# Nanobody changes against molybdopterin-guanine dinucleotide biosynthesis protein A

The target was molybdopterin-guanine dinucleotide biosynthesis protein A from Alphaproteobacteria.

Target sequence: MSTALASIDVGVVAERRDAANPWIDHVWTPSAVVHGAPAAEPWTIIHEDNGRAEFFVGLAKIELFASATAHYRDNLASGDPRVWVILRPTGVSPPFDLVAVTADPAEGEGYTQAGADLVDAVTMPASIIEFVAGFVAEHHVEREFFKRKRDRHPSDALSKRPRGDNDER

Starting nanobody, numbered sequentially: DVQLQESGGGLVQAGGSLRLSCAASGSFLNIFFAGWWRQAPGKEREFVARIFTDGNTALADSVKGRFTISIDSAENTLALQMNRLKPEDTAVYYCFAMFGRRYWGQGTQVTVSS

Modelled complex:
């Protein structure tokens, strides 16, 4: 059973652009995730210029799980930490429901492969990087190598040890 | 209620610079976003720049490379640095902020002479 151990409130922003394709009126792309929980109505226009507009889509929580700390660590170590935004088409106005915002690349991949949603990654803001890094430092347990190496991320623990009482506290 | 007060407008020659400031009775660190809009005579109000609390910025195409938006947290002000000004930048410039509600300043005149 997986229960979130921490969460951080975010606002989601998406860009609407006029489409060059005559079959599509607009192209929508998540454009930013902003730390905080503003008291604004979902789908409020932020600005519009030259056939482009940004909308405040709504609020979400980025939830963090102890079971996913390796994924968060790999994301943070990537040199370009990202947050995945999942928008589900509604066929009406507003055009999407905000389904999820996640720091776990594997969760984003799962939504992409399901095929029902618009899934994009945006830059992880510095305050969220700090929050996620603190979570990883507190909750990630380095794994000992088994005798046969596994195909794991290079940042895995350096040594293989039998269970002992020297660093379990 | 939040009040926004613009300053720094004025008359400047083309190619010159001005720095607009906007003071708020609420903290800019507690906003969702803030920005600058402008309105030239006989025209609709148009977007100039916006900034999120994490420093993410966007600028209108007409001002990219010339204008910079920032928040000075020590002075609790929103700023617009305007360089290489052109006559077509002549407008009333309005400070905007979202503190749960939308707030507009009263505007400050910028006039760029040839």
């Amino acid at each position: 059973m997986s229960t979130a151990l921490a969460s951080i409130d975010v606002g989601v922003v998406a860009e609407r652009r006029d489409a060059a394709n005559p079959w599509i009126d607009h192209v929508w792309t998540p454009s930013a995730v902003v730390h905080g929980a503003p008291a604004a109505e979902p789908w409020t226009i932020i600005h519009e210029d030259n056939g482009r507009a940004e909308f405040f889509v709504g609020l979400a929580k980025i939830e963090l799980f102890a079971s996913a700390t390796a994924h968060y660590r790999d994301n943070l170590a990537s040199g370009d930490p990202r947050v995945w935004v999942i928008l589900r088409p509604t066929g009406v106005s507003p055009p999407f429901d905000l389904v999820a915002v996640t720091a776990d690349p594997a969760e984003g991949e799962g939504y992409t492969q399901a095929g029902a949603d618009l899934v994009d990654a945006v830059t992880m803001p510095a305050s969220i990087i700090e929050f996620v890094a603190g979570f990883v430092a507190e909750h990630h347990v380095e794994r000992e190598f088994f005798k046969r190496k596994r195909d794991r991320h290079p940042s895995d623990a350096l040594s293989k040890r039998p269970r002992g009482d020297n660093d379990e506290r | 209620d939040v009040q926004l007060q613009e300053s720094g407008g004025g008359l400047v020659q083309a190619g010159g610079s001005l720095r607009l400031s906007c003071a708020a009775s609420g903290s800019f660190l507690n906003i969702f976003f803030a920005g600058w809009w402008r309105q030239a005579p006989g025209k609709e109000r148009e977007f100039v720049a916006r900034i999120f609390t994490d420093g993410n910025t966007a600028l209108a195409d007409s001002v990219k490379g010339r204008f910079t938006i920032s928040i000075d947290s020590a002075e609790n002000t929103l700023a617009l640095q305007m360089n290489r000004l052109k006559p077509e930048d002549t407008a009333v410039y309005y400070c905007f902020a979202m503190f749960g509600r939308r707030y507009w300043g009263q505007g400050t005149q910028v006039t760029v002479s040839s």

All structures and binding outcomes were computed, and none was measured.

## Step 1: G55E/M98L/F99Y

In the starting binder, M98 in CDR3 grazed target T44, while G55 in CDR2 and F99 in CDR3 had no consistent partner. Following G55E/M98L/F99Y, predicted binding was greatly enhanced, and this variant became the incumbent, the base for further changes.

L98 packed against target A40, T44 and I46, Y99 met target A39, and E55 remained free. In CDR1, F32 exchanged target F56 for G36 and A37, and F33 gained target V13. Better nonpolar packing probably helped, though no single change could be credited.

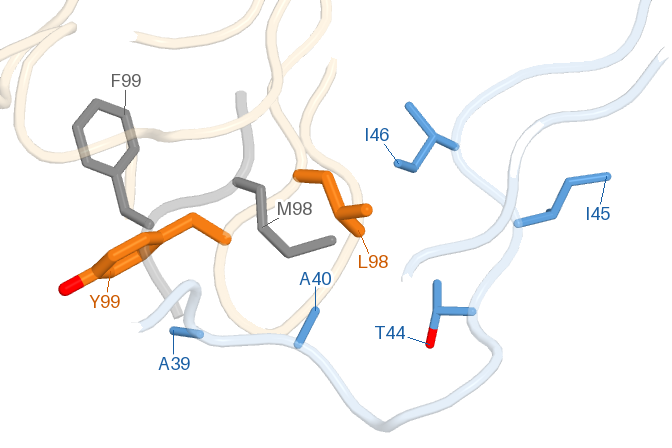
M98L/F99Y near target A39, A40 and T44 to I46, with old side chains gray, new ones orange and target residues blue. Only one of the repeated predictions is pictured each time, with dashes for its possible hydrogen bonds; a bond that most other predictions lack is treated as absent in the text.

## Step 2: R50L

Binder R50 in CDR2 lay against target H47 and formed a salt bridge with target E54. Under R50L, interaction was predicted to be strongly disfavoured, and the incumbent stayed.

No reliable pose emerged. Leucine is shorter and uncharged, so losing the salt bridge was the likely cause.

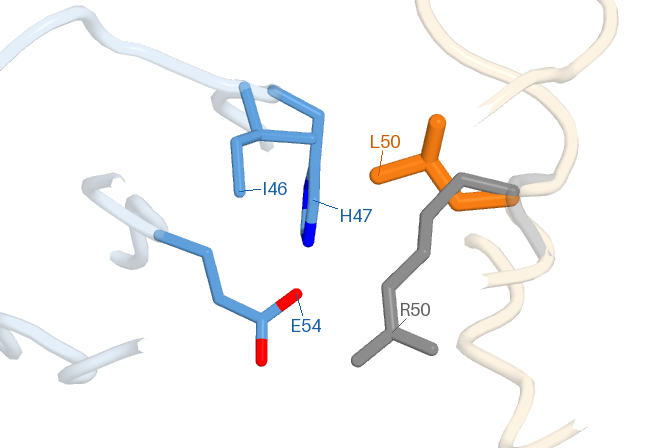
R50L laid onto the incumbent's pose, with target I46, H47 and E54.

## Step 3: R102S

Binder R102 in CDR3 hydrogen-bonded to the backbone of target I45 and I46. Following R102S, the binder was predicted to bind far more weakly, and arginine was retained.

The variant could not be placed with confidence. Serine probably lacked the reach to bond to that target strand.

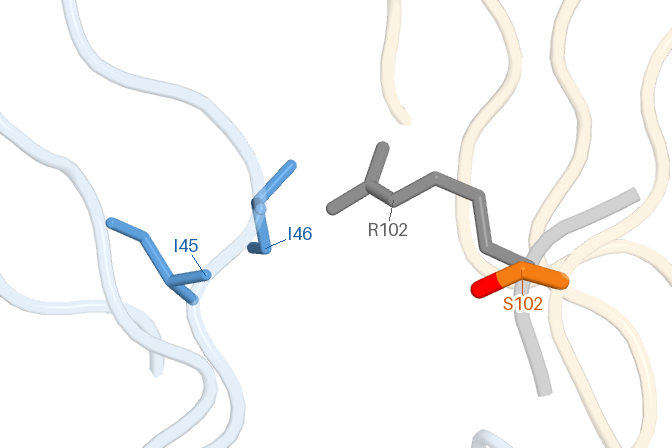
R102S laid onto the incumbent's pose, with target I45 and I46.

## Step 4: G100S

Binder G100 in CDR3 shared a backbone hydrogen bond with target A39. Computed binding of G100S was stronger than that of the incumbent, which it replaced.

S100 only brushed target A39, A40 and E41, but binder Y99 traded its packing on target A39 for a backbone hydrogen bond with A40. Serine may have helped by reshaping the loop.

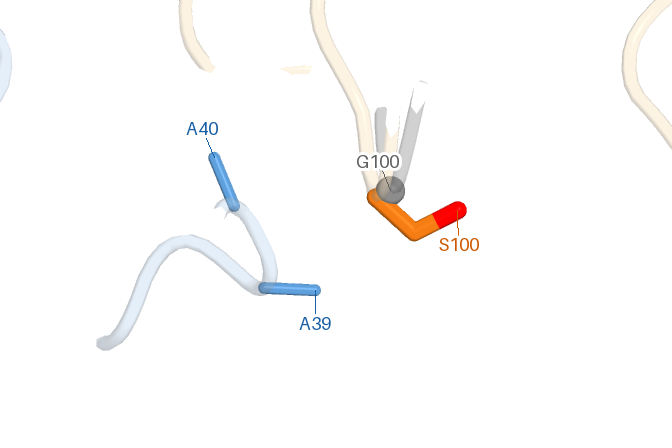
G100S beside target A39 and A40.

## Step 5: S100F

Binder S100 sat lightly against the target's A39 to E41 stretch. Following S100F, modelled binding was sharply reduced, and serine stayed.

F100 rested on target A39, but binder L98 and R102 lost their packing and hydrogen bond, respectively, with target I46. The bulky ring probably displaced CDR3 from more useful contacts.

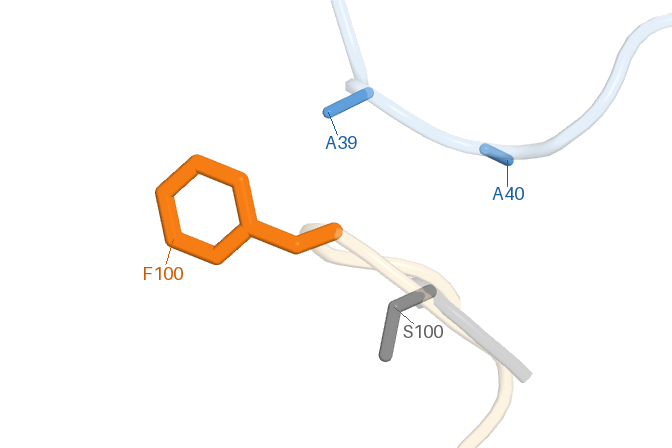
S100F beside target A39 and A40.

## Step 6: T53G

Binder T53 in CDR2 made marginal contact with target V34 and H35. Under T53G, interaction was predicted to be favoured, and the change was carried forward.

G53 merely grazed target V34, but its neighbours rearranged. Binder E55 replaced D54 against target P125 and hydrogen-bonded to the backbone of target A126. Binder F52 gained target E54, while binder F32 and F52 both lost target V34. Glycine's small size or backbone freedom plausibly let CDR2 settle better.

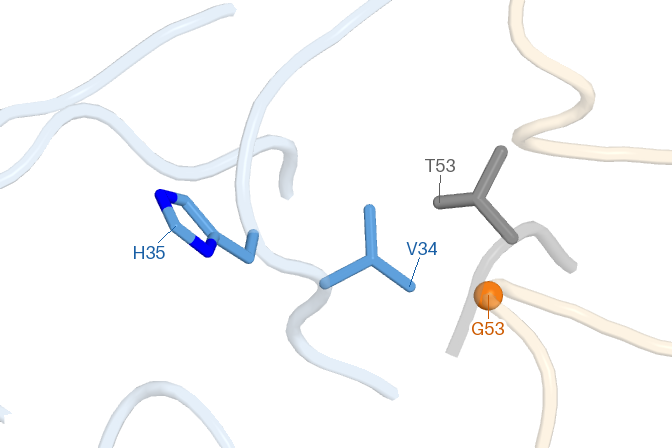
T53G beside target V34 and H35.

## Step 7: L98E

Binder L98 now nestled among target P38, A40, T44 and F56. Following L98E, the binder was expected to bind much more weakly, and the incumbent stood.

E98 only skimmed target A40, and the pose shifted. Binder F32 moved from target G36 and A37 to F56, and binder F33 lost target V13. This largely nonpolar patch probably could not compensate for stripping water from a carboxylate.

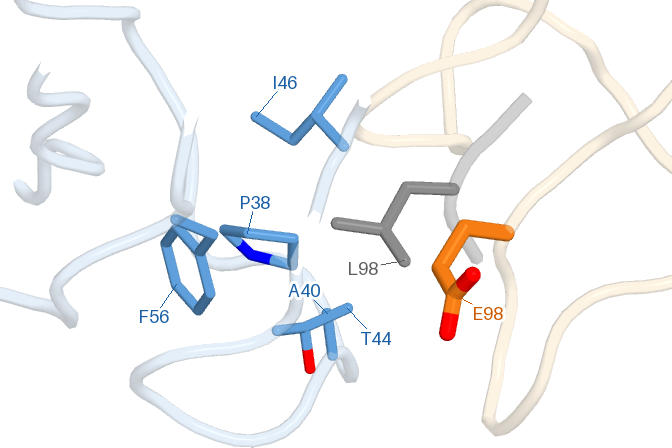
L98E with target P38, A40, T44, I46 and F56.

## Step 8: N56T

Binder N56 in CDR2 lightly touched target S31 and A32. Predicted binding of N56T was far weaker than that of the incumbent, so asparagine stayed.

No dependable pose was found, and the faint original contacts did not explain so large a loss.

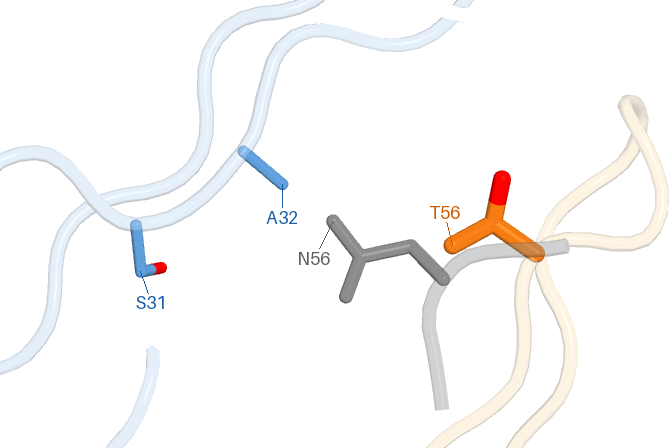
N56T beside target S31 and A32.

## Step 9: L98F

Binder L98 occupied the patch formed by target P38, A40, T44 and F56. Following L98F, computed binding was reduced, and the change was dropped.

F98 contacted target A40, T44, I46 and F56, but not P38. Binder F32 gained target V34 and binder N56 bonded to the backbone of target S31. However, binder F96 lost target H47, and Y99 lost its backbone bond to target A40. The ring seemed chemically suitable but large enough to disturb CDR3.

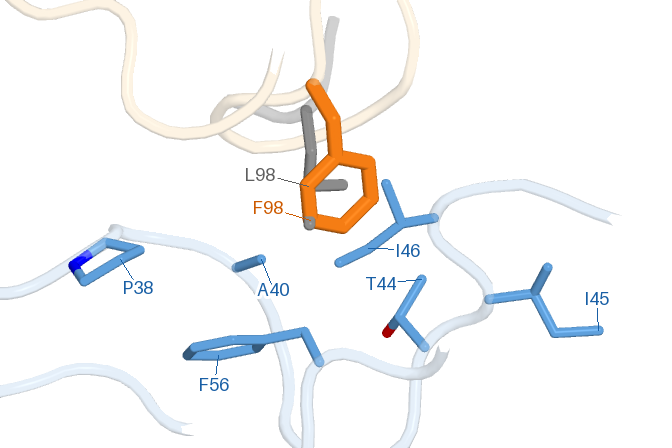
L98F with target P38, A40, T44 to I46 and F56.

## Step 10: L98V

Binder L98 spanned target P38, A40, T44 and F56. Under L98V, interaction was predicted to be disfavoured, and leucine was kept.

V98 reached only target T44 and I46. Binder L29 gained target A39, and binder R102 formed a salt bridge with target E48, but these apparently did not make up for an underfilled patch.

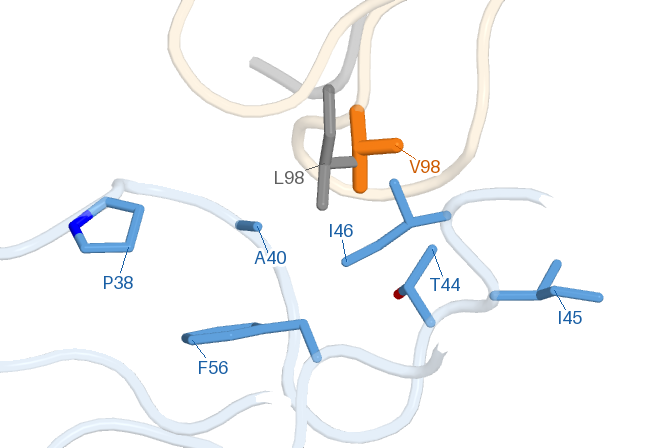
L98V with target P38, A40, T44 to I46 and F56.

## Step 11: G53D

Binder G53 had only a glancing contact with target V34. Following G53D, the binder was predicted to bind far more weakly, and glycine remained.

D53 brushed target V34 and P125, while binder E55 lost its packing on P125 and binder F32 left target G36 and A37. Since threonine had also fared worse than glycine, a side chain here probably hindered the loop's fit, with charge perhaps adding a penalty.

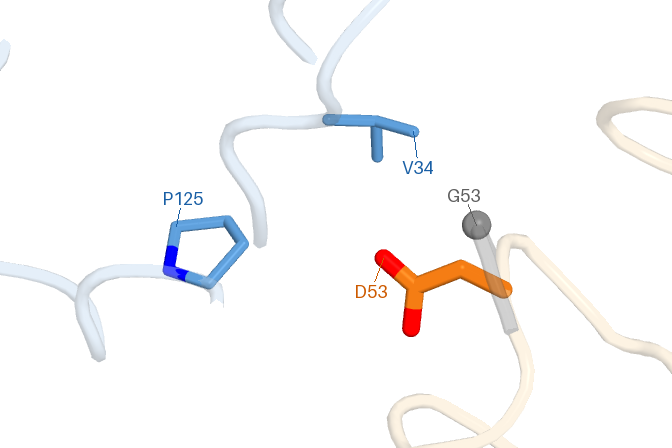
G53D beside target V34 and P125.

## Step 12: F33I/G53D/E55Q

Binder F33 packed against target V13, V34, P38, I46 and F56, and binder G53 grazed V34. Binder E55 lay on target P125 and bonded to the backbone of A126. Modelled binding of F33I/G53D/E55Q was weaker than that of the incumbent, and none of the changes was kept.

I33 retained only target V34 and I46, D53 skimmed V34, and Q55 had no stable partner. Elsewhere, binder D54 regained target P125 and binder F96 lost target H47. Thinner packing may have contributed, but the loss was milder than with G53D alone, so neither F33I nor E55Q could be blamed individually.

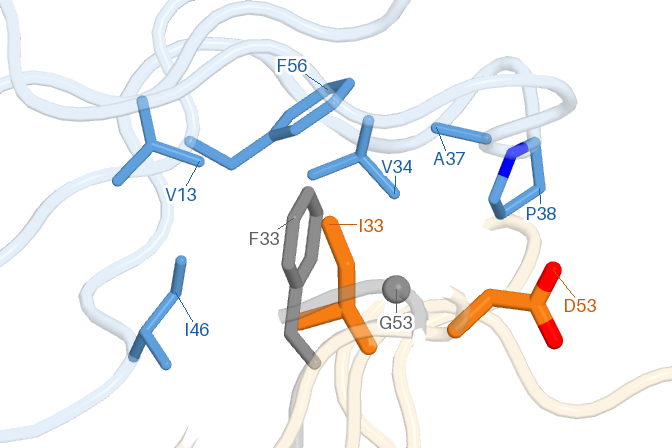
F33I/G53D with target V13, V34, A37, P38, I46 and F56.

## Step 13: R50H

Binder R50 still rested on target H47 and paired with target E54. Following R50H, predicted binding was greatly reduced, and the incumbent was unchanged.

The pose was uncertain. Histidine is shorter than arginine and mostly neutral, so, like leucine, it probably could not sustain the salt bridge.

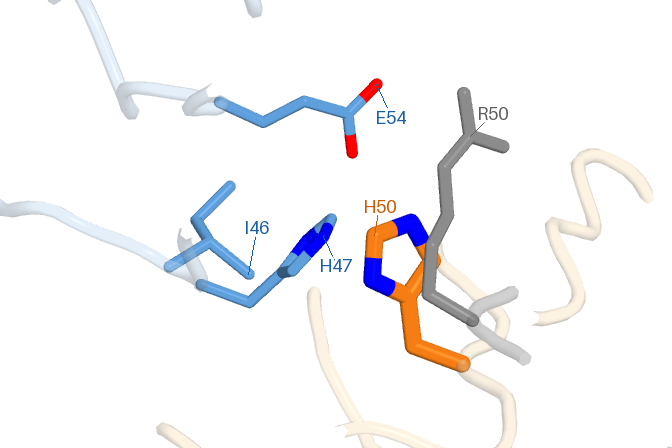
R50H with target I46, H47 and E54.

## Step 14: L98S

Binder L98 covered target P38, A40, T44 and F56. Under L98S, interaction was computed to be heavily disfavoured, and leucine stayed.

No trustworthy complex was obtained. Small, polar serine probably left the patch unfilled. Both polar replacements had cost more than either hydrophobic one.

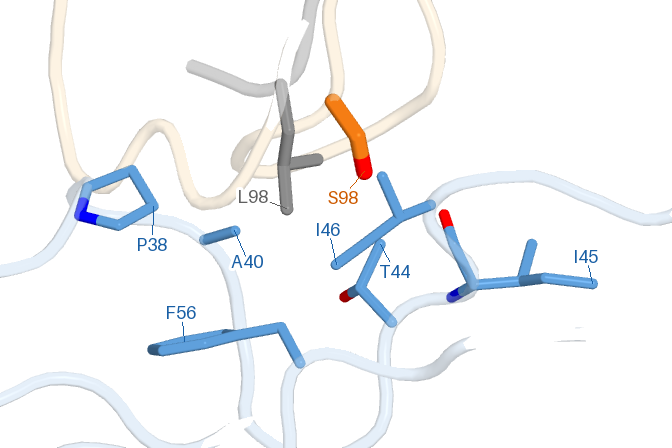
L98S laid onto the incumbent's pose, with target P38, A40, T44 to I46 and F56.

## Step 15: F52V

Binder F52 in CDR2 lay across target V13, A32, I46 and E54. Following F52V, the binder was predicted to bind much more weakly, and phenylalanine was retained.

V52 touched only target A32 and V34. Binder F33, F47 and R50 lost their packing on target V34, D49 and H47, respectively. The broad ring probably both covered the target's strands and steadied neighbouring contacts.

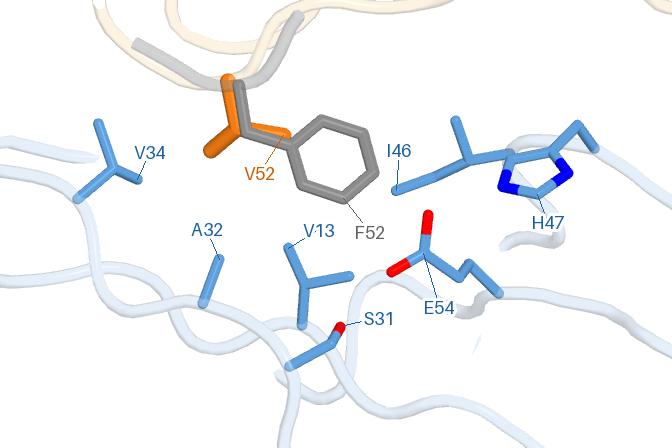
F52V with target V13, S31, A32, V34, I46, H47 and E54.

## Final design: T53G/G55E/M98L/F99Y/G100S

The best design combined steps 1, 4 and 6. It was predicted to bind far more strongly than the starting nanobody, with a confidently modelled interface.

Final sequence: DVQLQESGGGLVQAGGSLRLSCAASGSFLNIFFAGWWRQAPGKEREFVARIFGDENTALADSVKGRFTISIDSAENTLALQMNRLKPEDTAVYYCFALYSRRYWGQGTQVTVSS

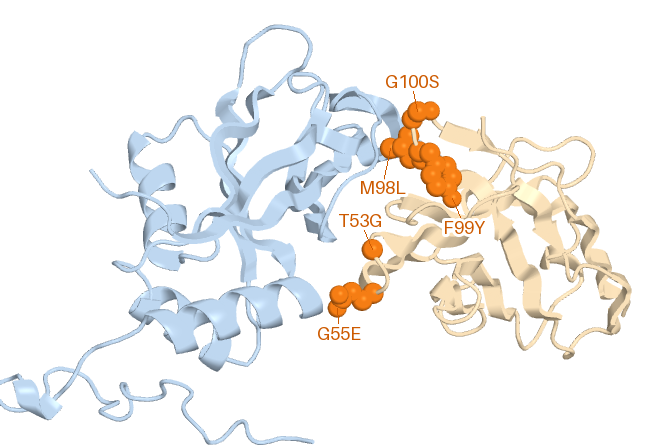
The final complex, with the target pale blue, the binder pale orange and side chains that differ from the start as orange spheres.

## What the predictions favoured

The predictions favoured a hydrophobic core, with binder F33 and F52 over target V13 and I46, and binder F32 against the target's G36 to P38 loop. At binder position 98, leucine suited target P38, A40, T44 and F56 better than the larger, smaller or polar alternatives tried. Binder F47 and F96 added packing on target H47.

Around this core, they favoured long, charged side chains: binder R50 paired with target E54, binder R102 bonded to the backbone of target I46, and binder E55 reached target P125 and A126. Glycine at binder position 53 and serine at 100 appeared to help neighbours engage, including binder Y99 with the backbone of target A40.

They disfavoured shortening either arginine, shrinking F52 to valine, and placing aspartate at 53, threonine at 56 or a bulky ring at 100 in the binder.